# Side-chain replacements in a minibinder against a Moraxellaceae response regulator

The target was a two-component system response regulator from Moraxellaceae.

Target sequence: MARILVVDDSATEMFRFKEILSQHGYEVLEASNGADGVTLALVEQPDLVLMDVVMPEVNGYQATRQIVRAQQQKQIPVVMVSTKDQAVDREWATRQGAVEYLIKPVDEQQLLDIIARYTHQVS

Starting binder sequence: SSEERRELLEDKKDLIDMVERFGKEAGMSDAEIDAEIQKVKEAPSEEALDKIHESFAPELREHIERRRRQ

Modelled complex:
């Protein structure tokens, strides 16, 4: 059972991600801010992190950098999620170490396909 | 630390490359691009780089839309 950490300060978005992921057999870990997200990623070692970009204090870019740079052997894939839809936003995310960048509102099938790809699951 | 300084320098190089490429594609002038690059060079931290990127994206959108209207 793949374990997915969702980092999002929106209760509405968190609820939606939990519903989708739980219904498809994923265990969901939750963090409501970037700092807690980094801590949980490093301590719990989830199979994937779903990372919101726009958060106060520690934003998704900062959290992604901290997670990616702290890992030596196993790289936890970080998929970023944002309302910002320009190519420059996507490229900055990739340069911080994100493996994918999804535009909100996130399509359910697209989300499931991406998670299956990066957790080595058959989608 | 020296590792943190190296990482900041690498991110500056990346953002400068992005400013040059996306700025040119959007039709920004050389002076506008140079001004953004100077902001990147002067950034004291990764967080400052994130803010520079965040302000640059809507500037690009304005230039792209101006070009489409001709």
């Amino acid at each position: 059972m793949a374990r997915i950490l969702v980092v999002d300060d929106s209760a509405t978005e968190m609820f939606r991600f939990k519903e989708i992921l739980s219904q498809h057999g994923y265990e969901v870990l939750e963090a409501s801010n970037g700092a807690d997200g980094v801590t949980l990623a490093l301590v719990e070692q989830p199979d994937l992190v779903l990372m919101d970009v726009v958060m106060p204090e520690v934003n998704g870019y900062q959290a992604t950098r901290q997670i990616v740079r702290a890992q030596q052997q196993k790289q936890i894939p970080v998929v970023m999620v944002s309302t910002k839809d320009q190519a420059v936003d996507r490229e900055w995310a990739t340069r911080q170490g994100a493996v994918e960048y999804l535009i909100k509102p996130v399509d359910e099938q697209q989300l499931l396909d991406i998670i299956a790809r990066y957790t080595h699951q058959v989608s | 630390s020296s590792e943190e300084r190296r990482e900041l320098l690498e991110d500056k190089k990346d953002l400068i490359d992005m400013v040059e490429r996306f700025g040119k594609e959007a039709g920004m002038s050389d002076a506008e691009i140079d001004a953004e690059i100077q902001k990147v060079k002067e950034a004291p931290s990764e967080e400052a780089l994130d803010k520079i990127h965040e302000s640059f994206a809507p500037e690009l959108r304005e230039h792209i839309e101006r070009r489409r209207r001709q």

Every structure and every effect on binding described here came from computation, not from experiment.

## E46Q and D50V

The predicted outcome of E46Q with D50V was a large loss of binding relative to the starting design, the first baseline. In the binder's third helix, Glu46 had formed salt bridges with target Arg65 and Arg69. Binder Asp50 had paired with target Arg65, packed against Tyr61 and hydrogen-bonded to Trp92. The variant could not be placed reliably on the target. Removing negative charge opposite the arginines was a plausible cause, though neither replacement was tested alone.

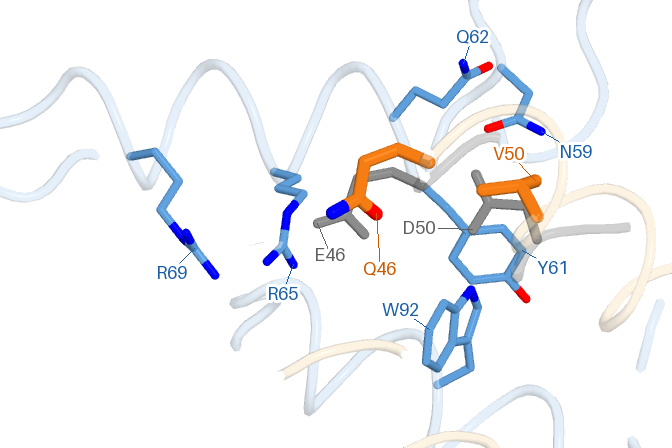
E46Q and D50V, with old side chains in gray, new ones in orange, and target residues including Tyr61, Arg65, Arg69 and Trp92 in blue. Here and below, any dashes link polar atoms that lie close in one sampled model; a bond that most other predictions lack is treated as absent in the text.

## E7Q and F22M

According to the prediction, the variant with E7Q and F22M bound far worse than the baseline. In the binder's first helix, Glu7 had formed a salt bridge with target Arg69, and Phe22 had rested against target Ala87, Val88 and Glu91. A charge and an aromatic ring were removed together, and no dependable model of the complex emerged to show which mattered.

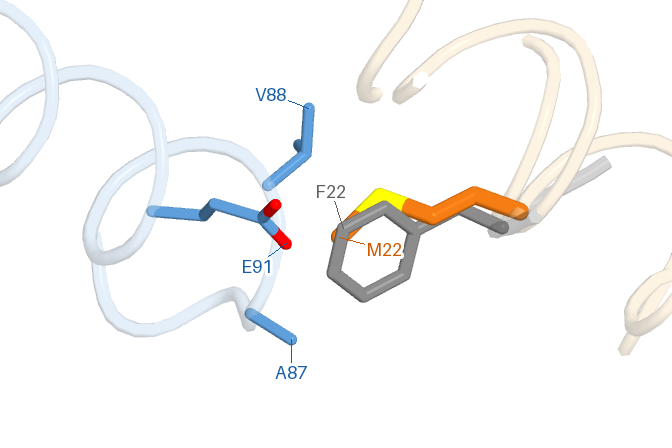
F22M beside target Ala87, Val88 and Glu91.

## D11F

Set against the baseline, the D11F variant showed inferior computed binding. Binder Asp11, in the first helix, had paired with target Arg69, whereas phenylalanine lay against target Arg65, Trp92 and Gln96. Meanwhile, binder Glu47 lost its hydrogen bond to target Gln62, and binder Asp50 lost its contacts with target Tyr61 and Trp92. The bulky ring may have gained its place at its neighbours' expense.

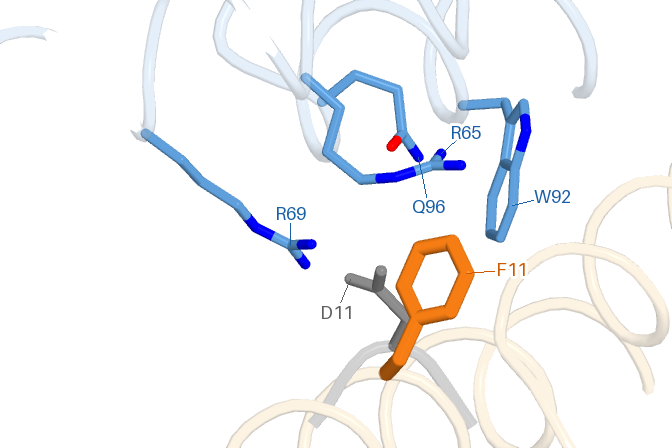
D11F among target Arg65, Arg69, Trp92 and Gln96.

## E7Q and R61A

Together, E7Q and R61A made for an essentially unchanged binder in the prediction, and neither was kept. Binder Gln7 still lay against target Arg69, with a hydrogen bond replacing the salt bridge. In the third helix, binder Arg61 had paired with target Asp85 and hydrogen-bonded to Gln86, while alanine only grazed Gln86. This tolerance suggested that F22M had been the more damaging partner of E7Q earlier.

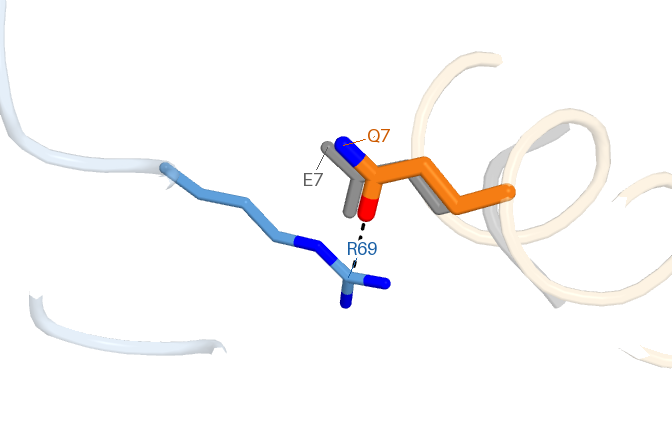
E7Q next to target Arg69.

## A57M and P58H

A57M with P58H was a large loss for modelled binding. Binder Ala57, in the third helix, had made a backbone hydrogen bond with target Gln86; methionine instead pressed against target Val88 and Asp89. Binder Pro58 had scarcely reached the target, and histidine found no lasting contact. Binder Asp50 also shifted from target Tyr61 and Trp92 to Gln62, suggesting that the helix sat differently.

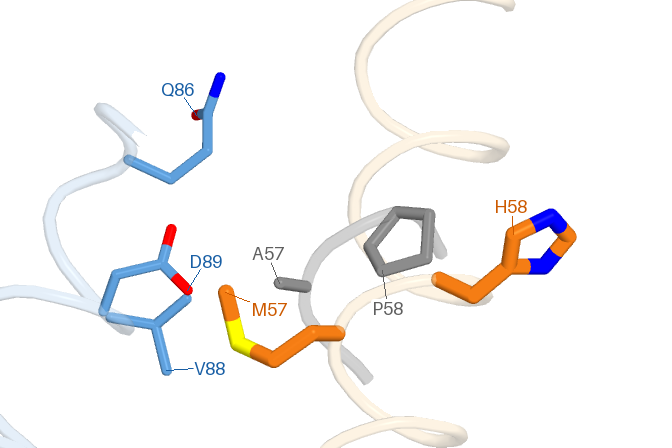
A57M and P58H near target Gln86, Val88 and Asp89.

## M18I and R61K

With M18I and R61K, the binder was expected to bind more tightly, and this variant became the baseline. In the first helix, binder Ile18 kept methionine's packing against target Glu91, Trp92 and Arg95, but not Val88. Binder Lys61 gave up arginine's salt bridge to target Asp85 and only brushed Gln86.

Elsewhere, binder His53 gained a hydrogen bond to the backbone of target Val88, and binder Asp17 no longer sat close to the like-charged target Glu91. These indirect changes may have helped, but neither replacement could be credited alone.

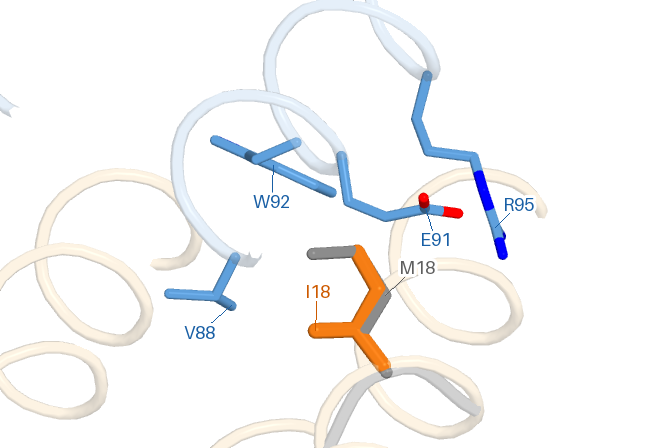
M18I among target Val88, Glu91, Trp92 and Arg95.

## E7R

The computed outcome of E7R was weaker engagement than the new baseline. Binder Arg7 still touched target Arg69, but a salt bridge had become a meeting of positive charges, and binder His53 lost its hydrogen bond to target Val88. Repulsion would explain why arginine hurt where neutral glutamine had seemed tolerable.

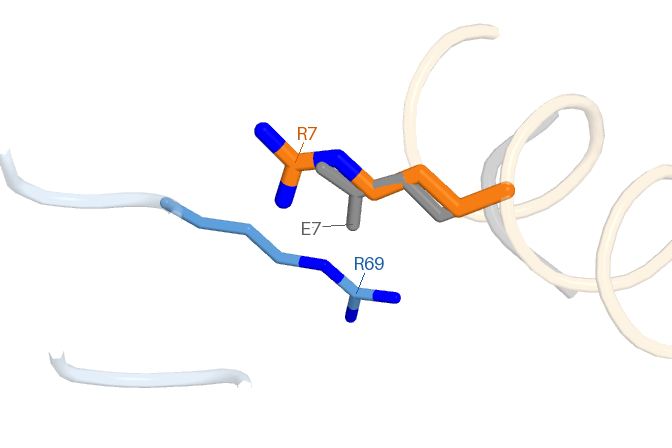
E7R next to target Arg69.

## F22H

The prediction had the F22H variant binding far worse than the baseline. Binder His22 kept contact with target Val88 and hydrogen-bonded to Glu91, but lacked phenylalanine's packing against Ala87 and Glu91. Binder His53 also stopped packing against target Val88. A hydrogen bond from a smaller, polar ring apparently could not replace broad nonpolar contact.

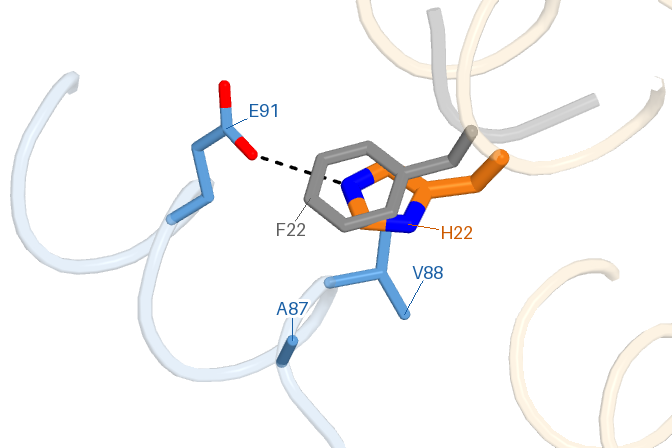
F22H beside target Ala87, Val88 and Glu91.

## I18L and P58L

Compared with the baseline, the variant with I18L and P58L was about equal in predicted binding and was not kept. Binder Leu18 reached target Val88 instead of Arg95 while staying against Glu91 and Trp92. Binder Leu58, like proline, hardly met target Gln86. Gains elsewhere, including a salt bridge from binder Glu54 to target Lys84, may have offset losses such as the contacts of binder His53 with target Val88.

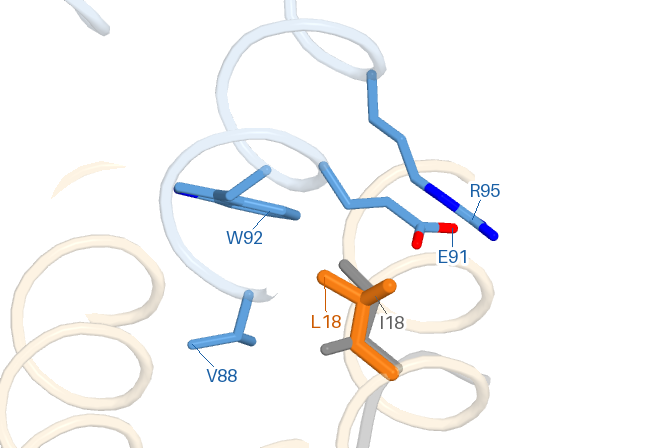
I18L among target Val88, Glu91, Trp92 and Arg95.

## D17Y and F22W

D17Y with F22W made for a much worse binder in the model. Binder Asp17, in the first helix, had formed a salt bridge with target Arg95, which tyrosine merely skimmed. Binder Trp22 still covered target Ala87 and Val88, but hydrogen-bonded to Glu91 instead of packing against it. The lost charge, the larger ring or both could have been responsible.

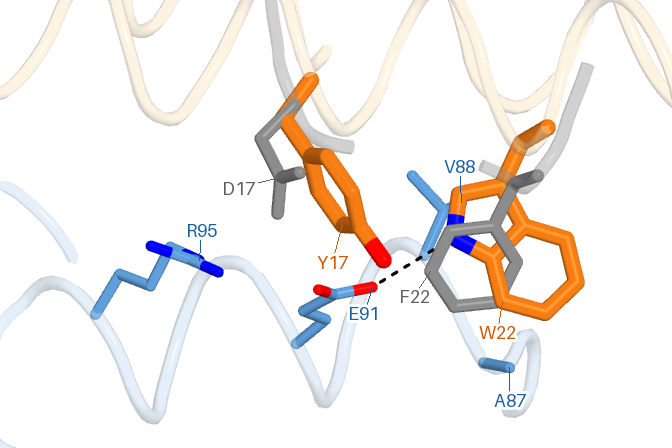
D17Y and F22W with target Ala87, Val88, Glu91 and Arg95.

## K61N

K61N was a loss for predicted binding. The replacement shortened the binder's side chain and removed its charge, yet lysine and asparagine alike made only marginal contact with target Gln86. The contacts did not explain this result.

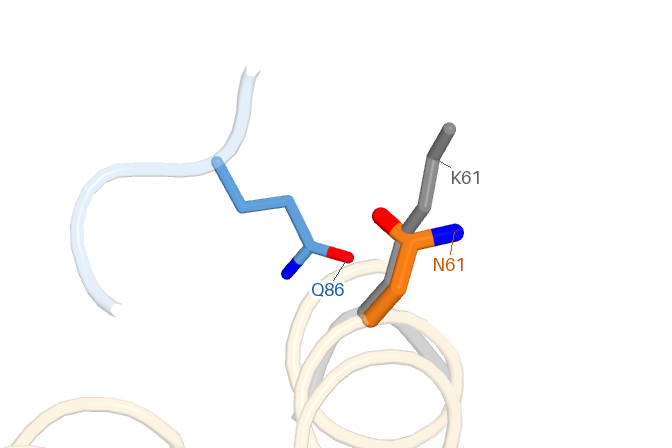
K61N near target Gln86.

## D11V

With D11V, tighter binding was expected, and the replacement was carried into the baseline. Binder Val11 exchanged aspartate's salt bridge to target Arg69 for packing against target Trp92. Binder Leu49 lost contact with that tryptophan, and binder His53 lost its hydrogen bond to target Val88. Unlike phenylalanine, valine left the contacts of binder Asp50 intact, suggesting that this site suited a compact hydrophobic group.

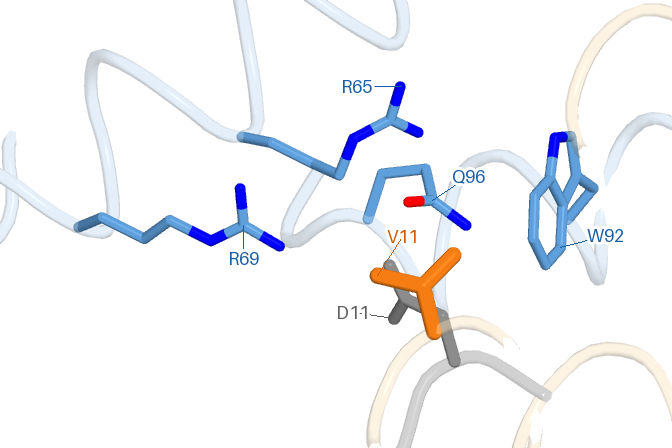
D11V among target Arg65, Arg69, Trp92 and Gln96.

## E7R and L60V

The modelled outcome of E7R with L60V was a large loss against the updated baseline. Binder Arg7 again put positive charge beside target Arg69. In the third helix, binder Leu60 had leaned on target Val88, whereas the shorter valine only grazed Gln86. E7R had already hurt alone, and the lost packing may have added to the cost.

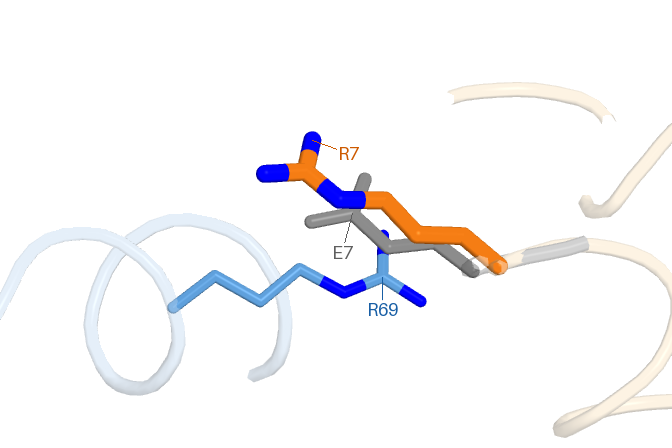
E7R beside target Arg69.

## E54F and K61M

According to the computation, the variant with E54F and K61M bound far worse than the baseline. Binder Glu54, in the third helix, had lacked a consistent target partner, while binder Lys61 lay against target Gln86 in this baseline. The variant's placement was uncertain, and those modest earlier contacts did not explain so large a drop.

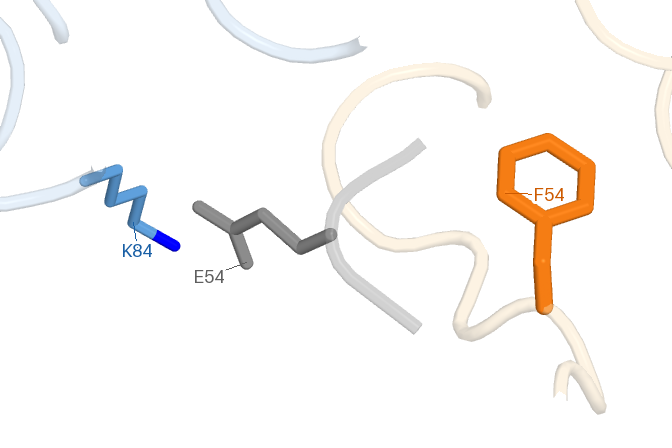
E54F near target Lys84, with the variant superimposed on the earlier design's pose.

## F22Q and A57S

Set against the baseline, the variant with F22Q and A57S was far inferior in predicted binding. Binder Gln22 touched target Val88 and hydrogen-bonded to Glu91, but left Ala87 uncovered. Binder Ser57 hydrogen-bonded to target Asp89 in place of alanine's backbone bond with Gln86. The resemblance to F22H pointed to lost nonpolar packing, although serine may have contributed.

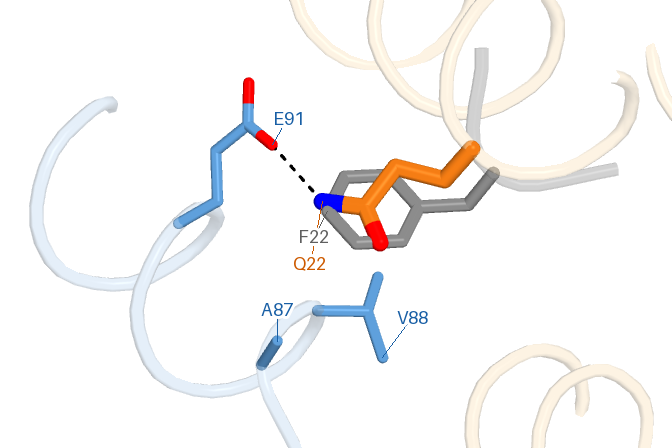
F22Q beside target Ala87, Val88 and Glu91.

## A57Q

A57Q made for a worse binder in the prediction. Binder Gln57 spread across target Gln86, Val88 and Asp89, but the backbone hydrogen bond with Gln86 disappeared, as it had with methionine and serine. Alanine's small size may have allowed the close approach that this bond required.

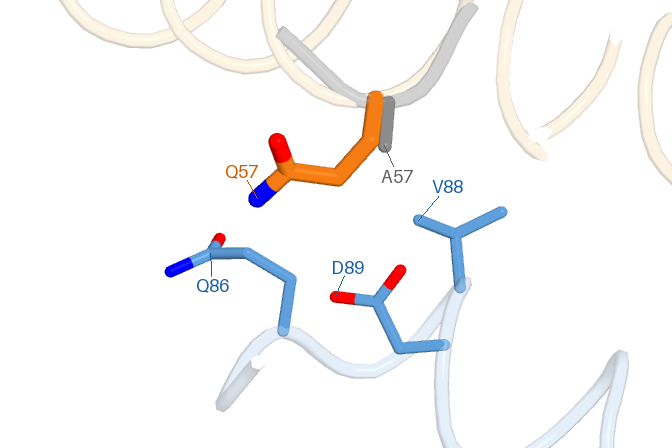
A57Q near target Gln86, Val88 and Asp89.

## F22Y and D50E

F22Y with D50E was a large loss for computed binding. Binder Tyr22 retained phenylalanine's packing partners. Binder Glu50 kept contact with target Tyr61 and Trp92 and reached Asn59 and Gln62, but lost the salt bridge to Arg65. Binder His53 also parted from target Asp89. The longer acid may have misplaced its charge, though tyrosine could not be cleared of blame.

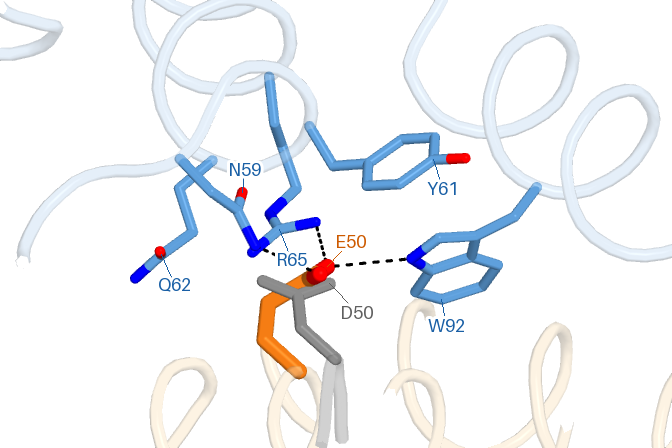
D50E among target Asn59, Tyr61, Gln62, Arg65 and Trp92.

## V11D and F22Y

With V11D and F22Y, the binder was expected to bind much less tightly. Binder Asp11 regained its salt bridge to target Arg69 and still touched Trp92, while binder Tyr22 traded packing against target Glu91 for a hydrogen bond. Undoing the favorable valine probably accounted for some of the loss, and tyrosine's hydroxyl may have added to it.

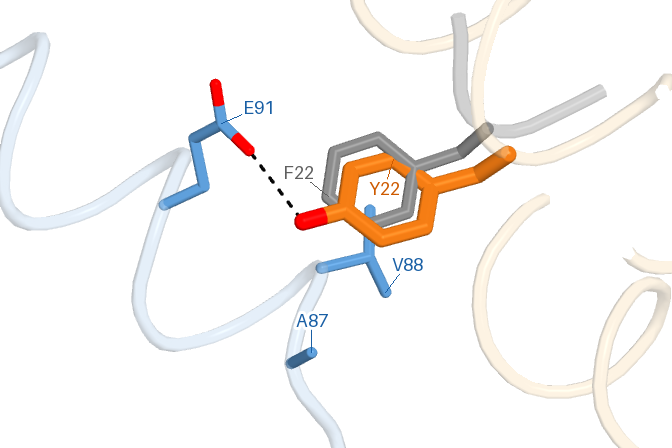
F22Y beside target Ala87, Val88 and Glu91.

## The design with D11V, M18I and R61K

The best design carried D11V, M18I and R61K, and its predicted binding was far better than that of the starting design. Its interface was modelled with confidence.

Final binder sequence: SSEERRELLEVKKDLIDIVERFGKEAGMSDAEIDAEIQKVKEAPSEEALDKIHESFAPELKEHIERRRRQ

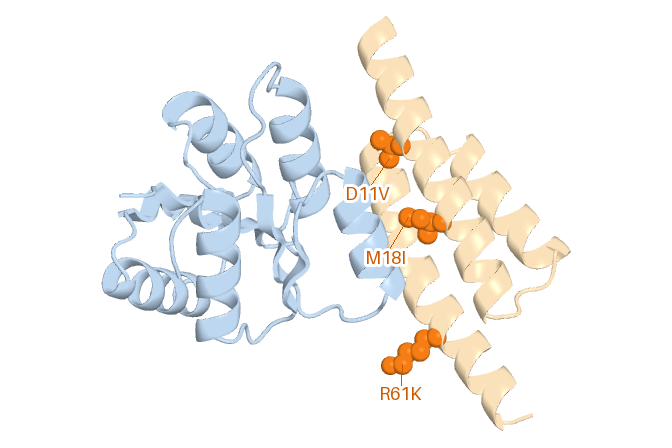
The whole final complex, with the target in pale blue, the binder in pale orange, and the D11V, M18I and R61K side chains as orange spheres.

## What the predictions favored

The predictions favored a hydrophobic binder face over target Ala87, Val88 and Trp92, built from compact Val11, Leu15, isoleucine or perhaps leucine at 18, Phe22 and Leu60. Every variant lacking Phe22 fared far worse, although only histidine was tested there alone.

Around that face, they favored complementary charges: binder Glu7, Glu46 and Asp50 toward the target's Arg65 and Arg69 patch, binder Asp14 and Asp17 toward target Arg95, and binder Arg21 toward target Glu91. Binder His53 supplied a hydrogen bond to target Asp89, and small Ala57 a backbone bond to target Gln86. At binder position 61, lysine was preferred to asparagine.

The binder changes to avoid, by these predictions, were positive charge at 7, a bulky ring at 11, polar groups at 22, larger side chains at 57 and, less certainly, altered acids at 46 and 50. An added contact often failed to help when it displaced existing ones.